# Point mutations in a minibinder against a clostridial AbiEii/AbiGii protein

The starting design is an 83-residue minibinder that rests its third helix, first strand and C-terminal loop against a nucleotidyl transferase of the AbiEii/AbiGii toxin family from Clostridia. All structures and outcomes here are computed predictions, untested by experiment.

Target sequence: MTWKVLFDRALEVIDAAAIPAGEWTFGGGSALAFRFNHRVSRDVDIFLTDAQLLLLATPRLNTGIAERVSDYEEAASSLKLFFPEGQVDFIVAPHLTKDYFTEEVVCGRRVRVETPVEIVIKKLFYRAEFLKVRDIVDVATVFKHQPEVLLGVASGLLGSRLRSIEWKWSRLEPKYRTEVEELEVQDADLKENTPVLFATFLERLAARIRSSPPPQHRSYSQ

Starting binder: MKEIYFNPDVSDAELAELTEEELVALQFQIRDRYVAAKRAGDSARAEAYEKALFQAMRVYLRKFGKYFRLDDDDNLTLVEARQ

Predicted structure:
């Protein structure tokens, strides 16, 4: 768990940008590691509701933050801040699930932490053909702990993505044993069983999509 | 309240002494100068006014829990922040 010092940097940025507590969530791999401690995660991902809020935080328009960072990358829907401790990403993306966070104490601050299902659904929906082995481990972790909840949500949202995800898995599976060694997966059984867990997830997802009415996509950020 | 707020060296503390009405008026005044600078092709002035606008916006948000969204037509629309 190497993300905690970096999370303090993210809180300093949020405060310097005046971003209100209700406008952001802690998500991504480090939020999943906060919940499960399943692998080492080094980056911090902060999700925002409004692209305008990126402009409050960008070093280009915020001298207090400019003085704190080593470098930054700015885009229309994201802001990457580089610190000696690592990278904090601010990302504008719609939430895909209804109850997408719980309130937790993280580094002494009461914050909105995204649910396991929200975290991995966003990876599957937005990254699809760009999934990495660490994402496969994350999905397998959530499937192991919450299989029916994950499948229920995924079957309603991932119909248009399934083929891309299956294609990417076919390219990752042969490389899994080599690439997983570059990760610090904390549980030997998870490390060993991830390929079977992920393949089972995809098989059951495909079956649910075939037996379901066409999915209805929603965004809760509206 | 004309030209009080075109000083790029104004501090957050000085801005925080303004009333809500004064901070709203200031943001609209800075937006007008930002638009004029962009129209004139004056990139340095446009950047300076943009920084000043977002400085005032952060102070307004911190103090009153509201912020203005700047749309593609450079209109300011009031948004109440989520708790």
């Amino acid at each position: 768990m190497t993300w905690k010092v970096l999370f303090d940097r993210a809180l300093e940025v949020i405060d310097a940008a005046a971003i209100p507590a209700g406008e952001w969530t802690f998500g991504g791999g480090s939020a999943l590691a906060f919940r499960f401690n399943h692998r080492v995660s080094r980056d911090v991902d902060i999700f925002l509701t409004d692209a305008q809020l990126l402009l409050l935080a960008t070093p280009r328009l915020n001298t207090g933050i400019a003085e704190r960072v080593s470098d930054y990358e700015e885009a229309a829907s994201s802001l990457k801040l580089f610190f000696p401790e690592g990278q904090v990403d601010f990302i504008v993306a719609p939430h895909l699930t209804k109850d997408y966070f719980t309130e937790e104490v993280v580094c002494g601050r009461r914050v909105r932490v995204e649910t396991p299902v929200e975290i991995v659904i966003k990876k599957l929906f937005y990254r699809a053909e760009f999934l990495k082995v660490r994402d496969i481990v994350d999905v397998a972790t959530v499937f192991k702990h919450q299989p029916e909840v994950l499948l229920g949500v995924a079957s309603g949202l991932l119909g248009s993505r399934l083929r891309s995800i299956e294609w990417k898995w076919s390219r990752l599976e042969p490389k899994y044993r080599t690439e997983v060694e570059e990760l610090e997966v904390q549980d030997a059984d998870l490390k060993e069983n991830t390929p079977v867990l992920f393949a089972t997830f995809l098989e059951r997802l495909a079956a649910r999509i075939r037996s379901s009415p066409p999915p209805q996509h929603r965004s809760y950020s509206q | 309240m004309k030209e009080i707020y075109f000083n790029p060296d104004v501090s957050d503390a000085e801005l925080a002494e303004l009333t809500e009405e004064e901070l709203v008026a200031l943001q609209f005044q800075i937006r007008d100068r930002y638009v004029a600078a962009k129209r004139a092709g004056d990139s340095a002035r446009a950047e300076a006014y943009e920084k000043a606008l977002f400085q005032a916006m952060r102070v307004y948000l911190r103090k009153f829990g509201k912020y203005f969204r700047l749309d593609d037509d450079d209109n300011l629309t009031l948004v109440e922040a989520r708790q």

The binder's helix covers a largely nonpolar surface formed by target A17, A18, L55, L56 and L61. Its strand runs past target D50 and Q52, and its tail reaches target P20, G22 and E23. Each step makes one mutation in the reference, the best design so far.

## R69→V

Binder R69, in the first strand, forms a salt bridge with target D50 and touches Q52. The takeaway for R69→V is that predicted binding deteriorates sharply. Valine still meets target Q52 but cannot pair with D50, and binder F54, L70 and A81 also lose contacts. The missing charge pair is a likely cause.

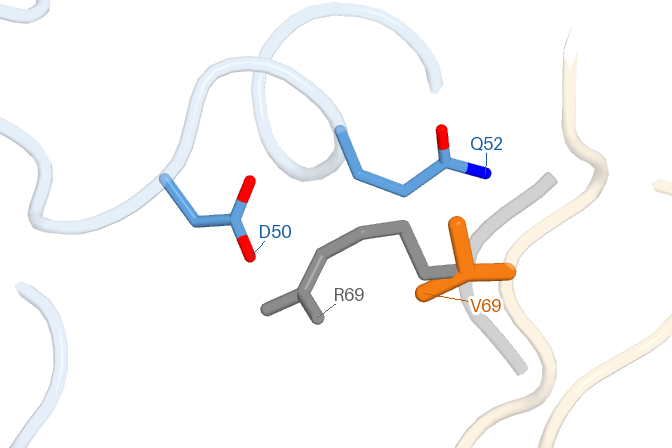
R69→V beside target D50 and Q52, with the old side chain gray, the new one orange and target residues blue. Here and below, any dashes link polar atoms that lie close in one sampled model; a bond that most other predictions lack is treated as absent in the text.

## R62→E

In the third helix, binder R62 hydrogen-bonds to the backbone of target D15 and A16 and touches A18. Relative to the reference, R62→E is predicted to bind worse. Only the contact with target A18 survives, and binder R58 and R82 each lose a hydrogen bond. Glutamate cannot donate to backbone carbonyls, which may explain the decline.

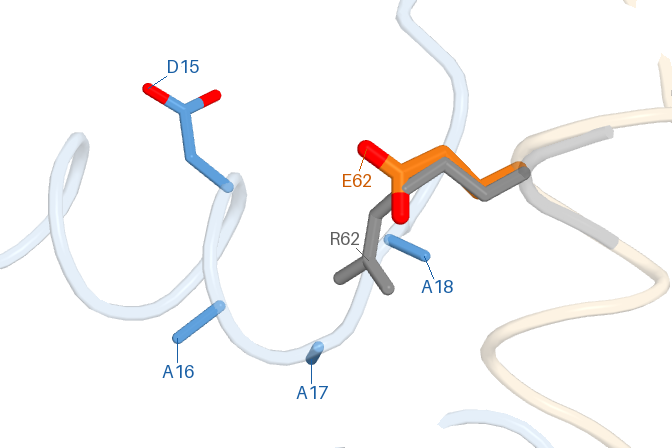
R62→E with target D15, A16, A17 and A18.

## R69→I

Isoleucine replaces binder R69, the partner of target D50 and Q52. Predicted binding after R69→I is far worse than that of the reference. The new side chain only grazes both residues. Being larger than valine does not help, suggesting that nonpolar bulk cannot replace the salt bridge.

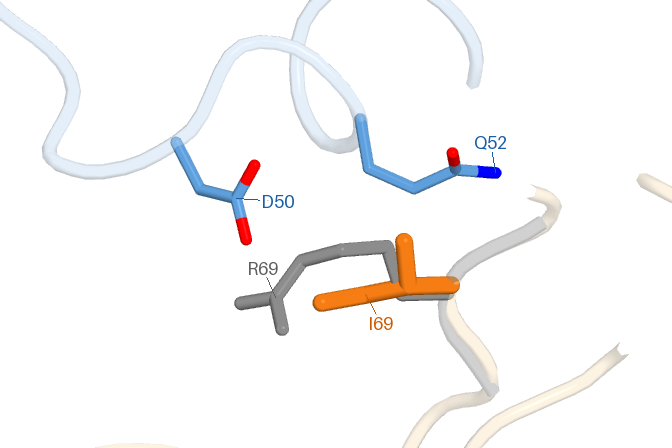
R69→I with target D50 and Q52.

## R58→I

From the third helix, binder R58 lies against target A17, A18, L56 and N62 and hydrogen-bonds to the backbone of target L56 and L61. The takeaway for R58→I is that modelled binding deteriorates. Isoleucine retains only target A17 and L56, apparently imitating arginine's nonpolar stem without supplying its polar tip.

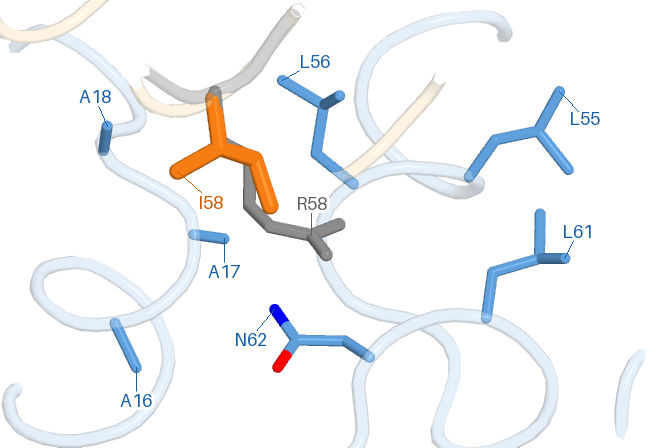
R58→I among target A17, A18, L56, L61 and N62.

## E50→F

Binder E50, earlier in that helix, forms a salt bridge with target R60 and touches target L61. Relative to the reference, E50→F is expected to bind worse. The ring keeps the leucine contact but gives up the bridge, the probable source of the cost. Binder R58 and Y67 also shed contacts.

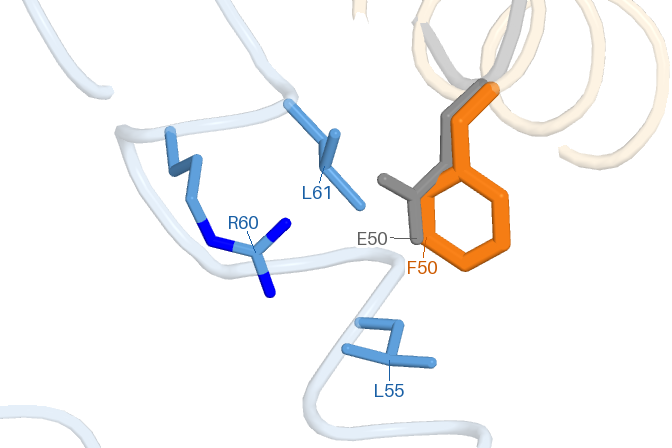
E50→F with target L55, R60 and L61.

## F54→I

Binder F54 projects from the third helix onto target Q52, L55, L56 and L61. Computed binding after F54→I is on par with that of the reference, which is retained. Isoleucine loses target Q52 but still meets the leucines. Binder R58 trades its bonds to the target backbone for one to target N62, so local adjustment may absorb the change.

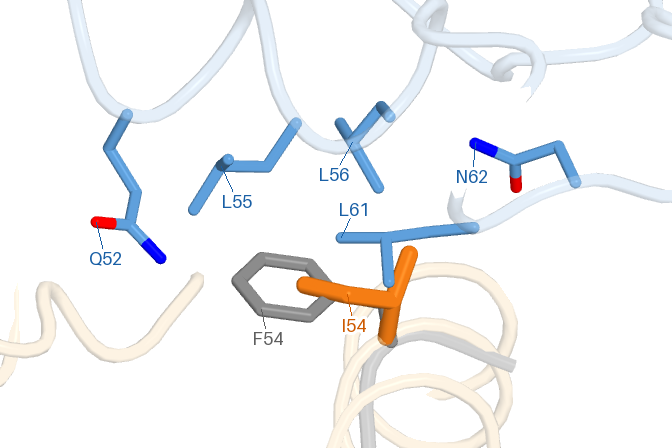
F54→I among target Q52, L55, L56, L61 and N62.

## F54→S

Small, polar serine now replaces the binder F54 ring that covers target Q52 and the leucines. The takeaway for F54→S is that predicted binding holds steady, and the reference stays. Serine touches target L61 and hydrogen-bonds to the backbone of target L55. That bond may offset the lost packing and the bonds that binder R58 again gives up.

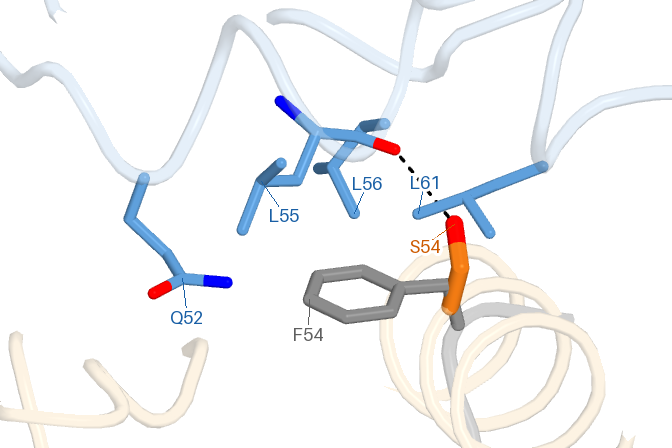
F54→S with target Q52, L55, L56 and L61.

## A81→F

In the binder's tail, A81 rests on target P20. Relative to the reference, A81→F is predicted to bind worse. Phenylalanine keeps target P20 and adds E23, but binder M57, R58 and Y67 each lose a contact. Accommodating the ring seems to disturb the wider interface.

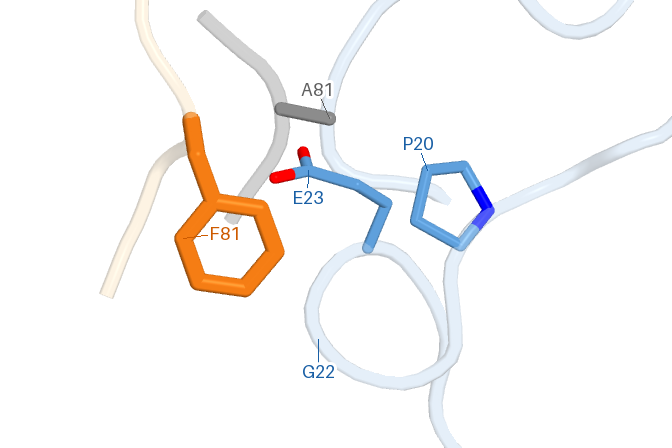
A81→F with target P20, G22 and E23.

## L76→M

Binder L76, in the second strand, has no consistent contact with the target. Predicted binding after L76→M is better than that of the reference, and this variant becomes the new reference. Methionine makes no lasting contact either, so its contacts do not explain the gain.

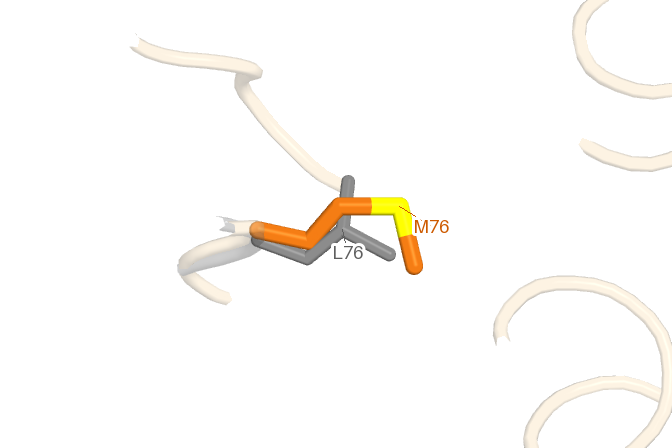
L76→M, with no target residue near enough to be drawn.

## M57→F

In the new reference, binder M57 of the third helix touches target L56. The takeaway for M57→F is that computed binding holds steady, and methionine is kept. The ring only brushes target Q52 and L56, which suggests that close packing here contributes little.

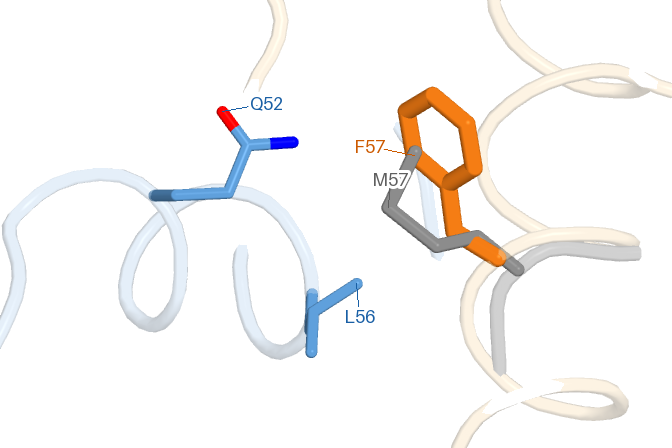
M57→F with target Q52 and L56.

## R62→Y

Binder R62 now hydrogen-bonds to the backbone of target D15 and touches A18. Relative to the reference, R62→Y is expected to bind worse. Tyrosine scarcely reaches target A18, and binder R82 loses target T49. As with glutamate, the missing bond to the backbone is the likely cause.

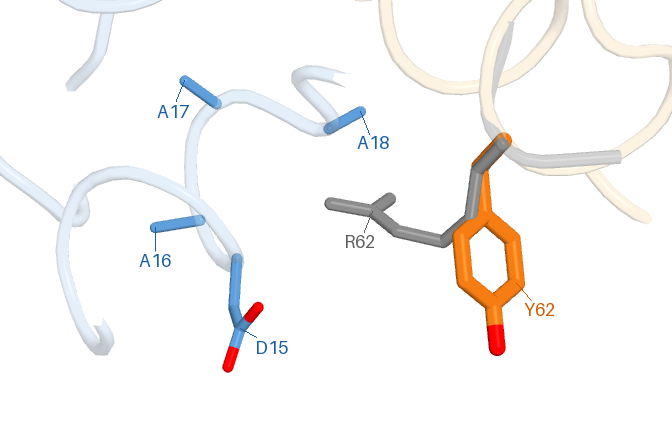
R62→Y with target D15, A16, A17 and A18.

## L70→W

Binder L70, in the first strand, makes only marginal contact with target Q52 in this reference. Modelled binding after L70→W is on par with that of the reference, so leucine stays. The backbone of binder W70 hydrogen-bonds to target Q52, while binder R82 loses a salt bridge with target E23. The larger side chain itself appears to add little.

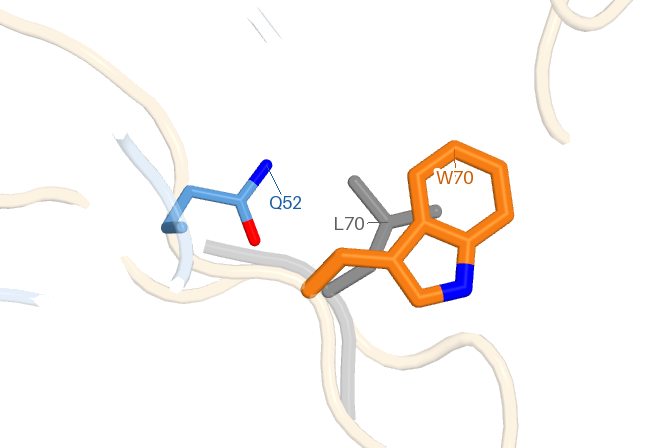
L70→W beside target Q52.

## R58→V

Valine replaces binder R58, which spans target A17, A18 and N62 and the backbone of target L56 and L61. The takeaway for R58→V is that predicted binding deteriorates greatly. Like isoleucine, valine touches only target A17 and L56 and forms no hydrogen bonds there. Its smaller size may account for the heavier penalty, although the reference also differs.

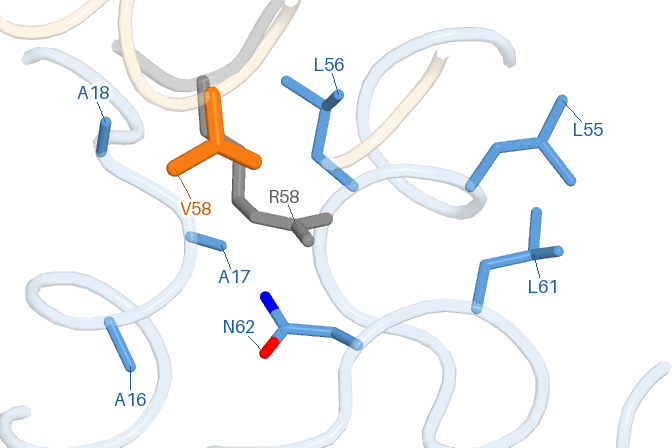
R58→V among target A17, A18, L56, L61 and N62.

## L70→D

Aspartate takes the place of binder L70, which lightly contacts target Q52. Relative to the reference, L70→D is predicted to bind far worse. The variant cannot be placed reliably on the target, so its contacts are unknown. Since tryptophan is tolerated, the strand may need a hydrophobic residue here to hold its shape.

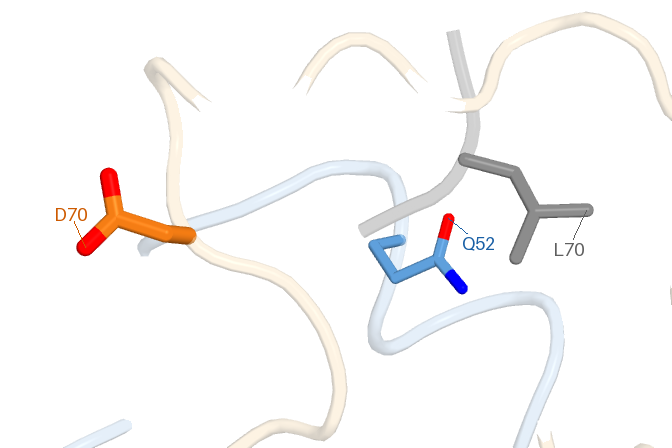
L70→D near target Q52, with the variant superimposed on the earlier design's pose.

## R58→Y

This step puts tyrosine at binder R58, whose side chain meets target A17, A18 and N62 and bonds to the backbone of target L56 and L61. Computed binding after R58→Y is far worse than that of the reference. No dependable arrangement of the complex emerges. Together with isoleucine and valine, this points to a need for arginine's flexible reach and hydrogen-bond donors.

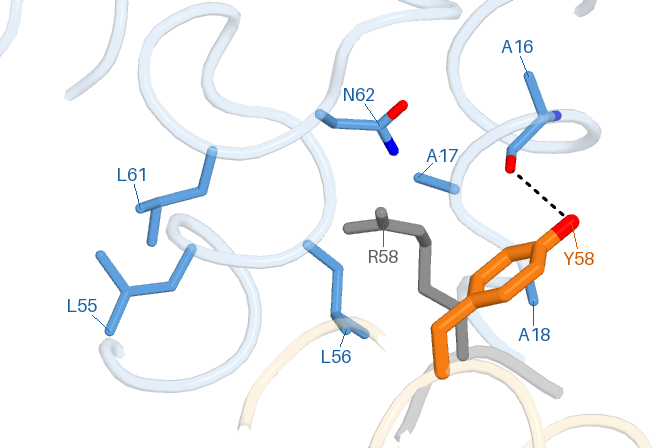
R58→Y with target A17, A18, L56, L61 and N62.

## E50→Y

Tyrosine replaces binder E50, which pairs with target R60 and touches target L61. The takeaway for E50→Y is that expected binding deteriorates. The leucine contact persists, but the salt bridge goes and binder Y67 loses target Q52. Neither aromatic residue seems able to make up for the negative charge.

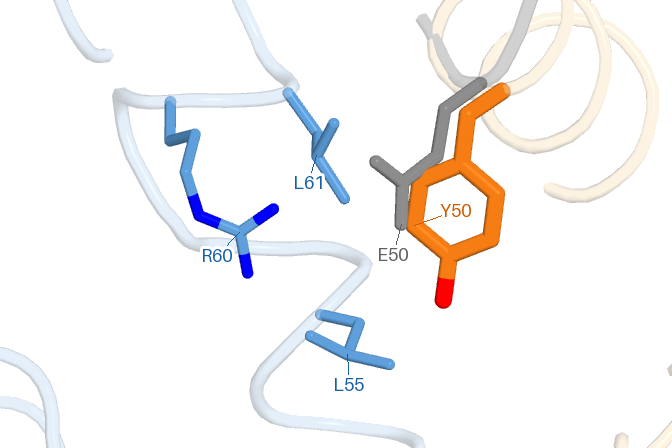
E50→Y with target L55, R60 and L61.

## I4→K

Binder I4 lies in the N-terminal loop without sustained target contact. Relative to the reference, I4→K is predicted to bind better, and it joins L76→M in the reference. Lysine likewise has no regular partner on the target. A change in the binder's surface charge or conformation is conceivable, but the contacts offer no explanation.

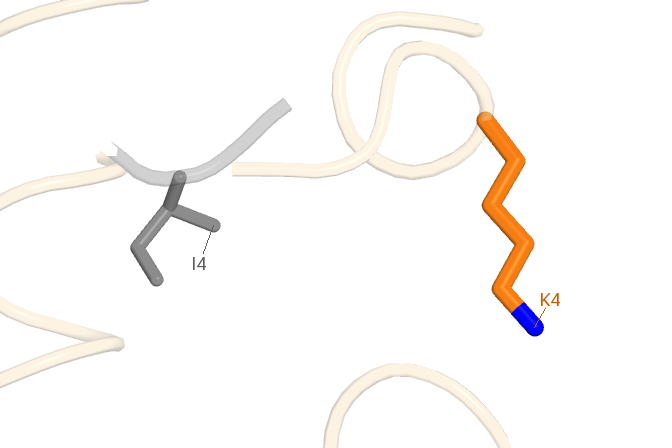
I4→K, with the old binder superimposed on the new pose and no target residue close enough to draw.

## A81→E

Glutamate replaces binder A81, the tail residue resting on target P20. Predicted binding after A81→E is far worse than that of the reference. Glutamate leaves target P20 and only skims E23. Binder R82 and Q83 lose hydrogen bonds, although R62 gains one to the backbone of target A16. Extra size may hurt, as with phenylalanine, and repulsion from target E23 could compound it.

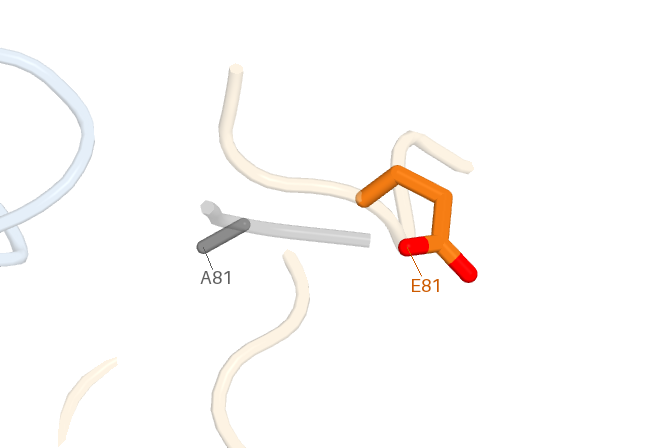
A81→E, with the old binder superimposed on the new pose and no target residue close enough to draw.

## The I4→K/L76→M design

The best design overall carries I4→K/L76→M. It is predicted to bind far better than the starting design, and its interface is modelled with confidence, yet neither mutated residue consistently touches the target.

Final binder: MKEKYFNPDVSDAELAELTEEELVALQFQIRDRYVAAKRAGDSARAEAYEKALFQAMRVYLRKFGKYFRLDDDDNMTLVEARQ

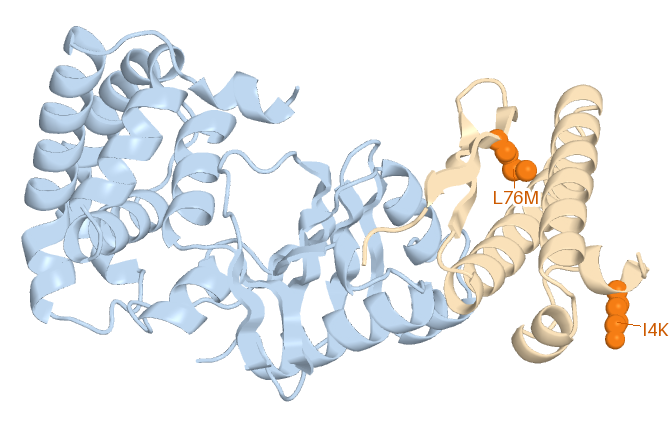
The final complex, with the target pale blue, the binder pale orange and the I4→K/L76→M side chains as orange spheres.

The predictions favor a binder anchored by long or charged polar side chains. Binder R58 bonds to the backbone of target L56 and L61, and binder R62 to that of target D15. Binder R69 supplies a positive charge opposite target D50, and binder E50 a negative one opposite target R60. They also favor a small residue at binder position 81, against target P20, and a hydrophobic one at binder position 70. Binder positions 54 and 57 tolerate the alternatives tried, while K4 and M76 are preferred for reasons that remain unclear.

The changes to avoid, by the same predictions, are trading the salt bridges or backbone-bonding arginines for nonpolar or aromatic side chains, adding bulk at binder position 81, and placing an acidic residue at binder position 62, 70 or 81.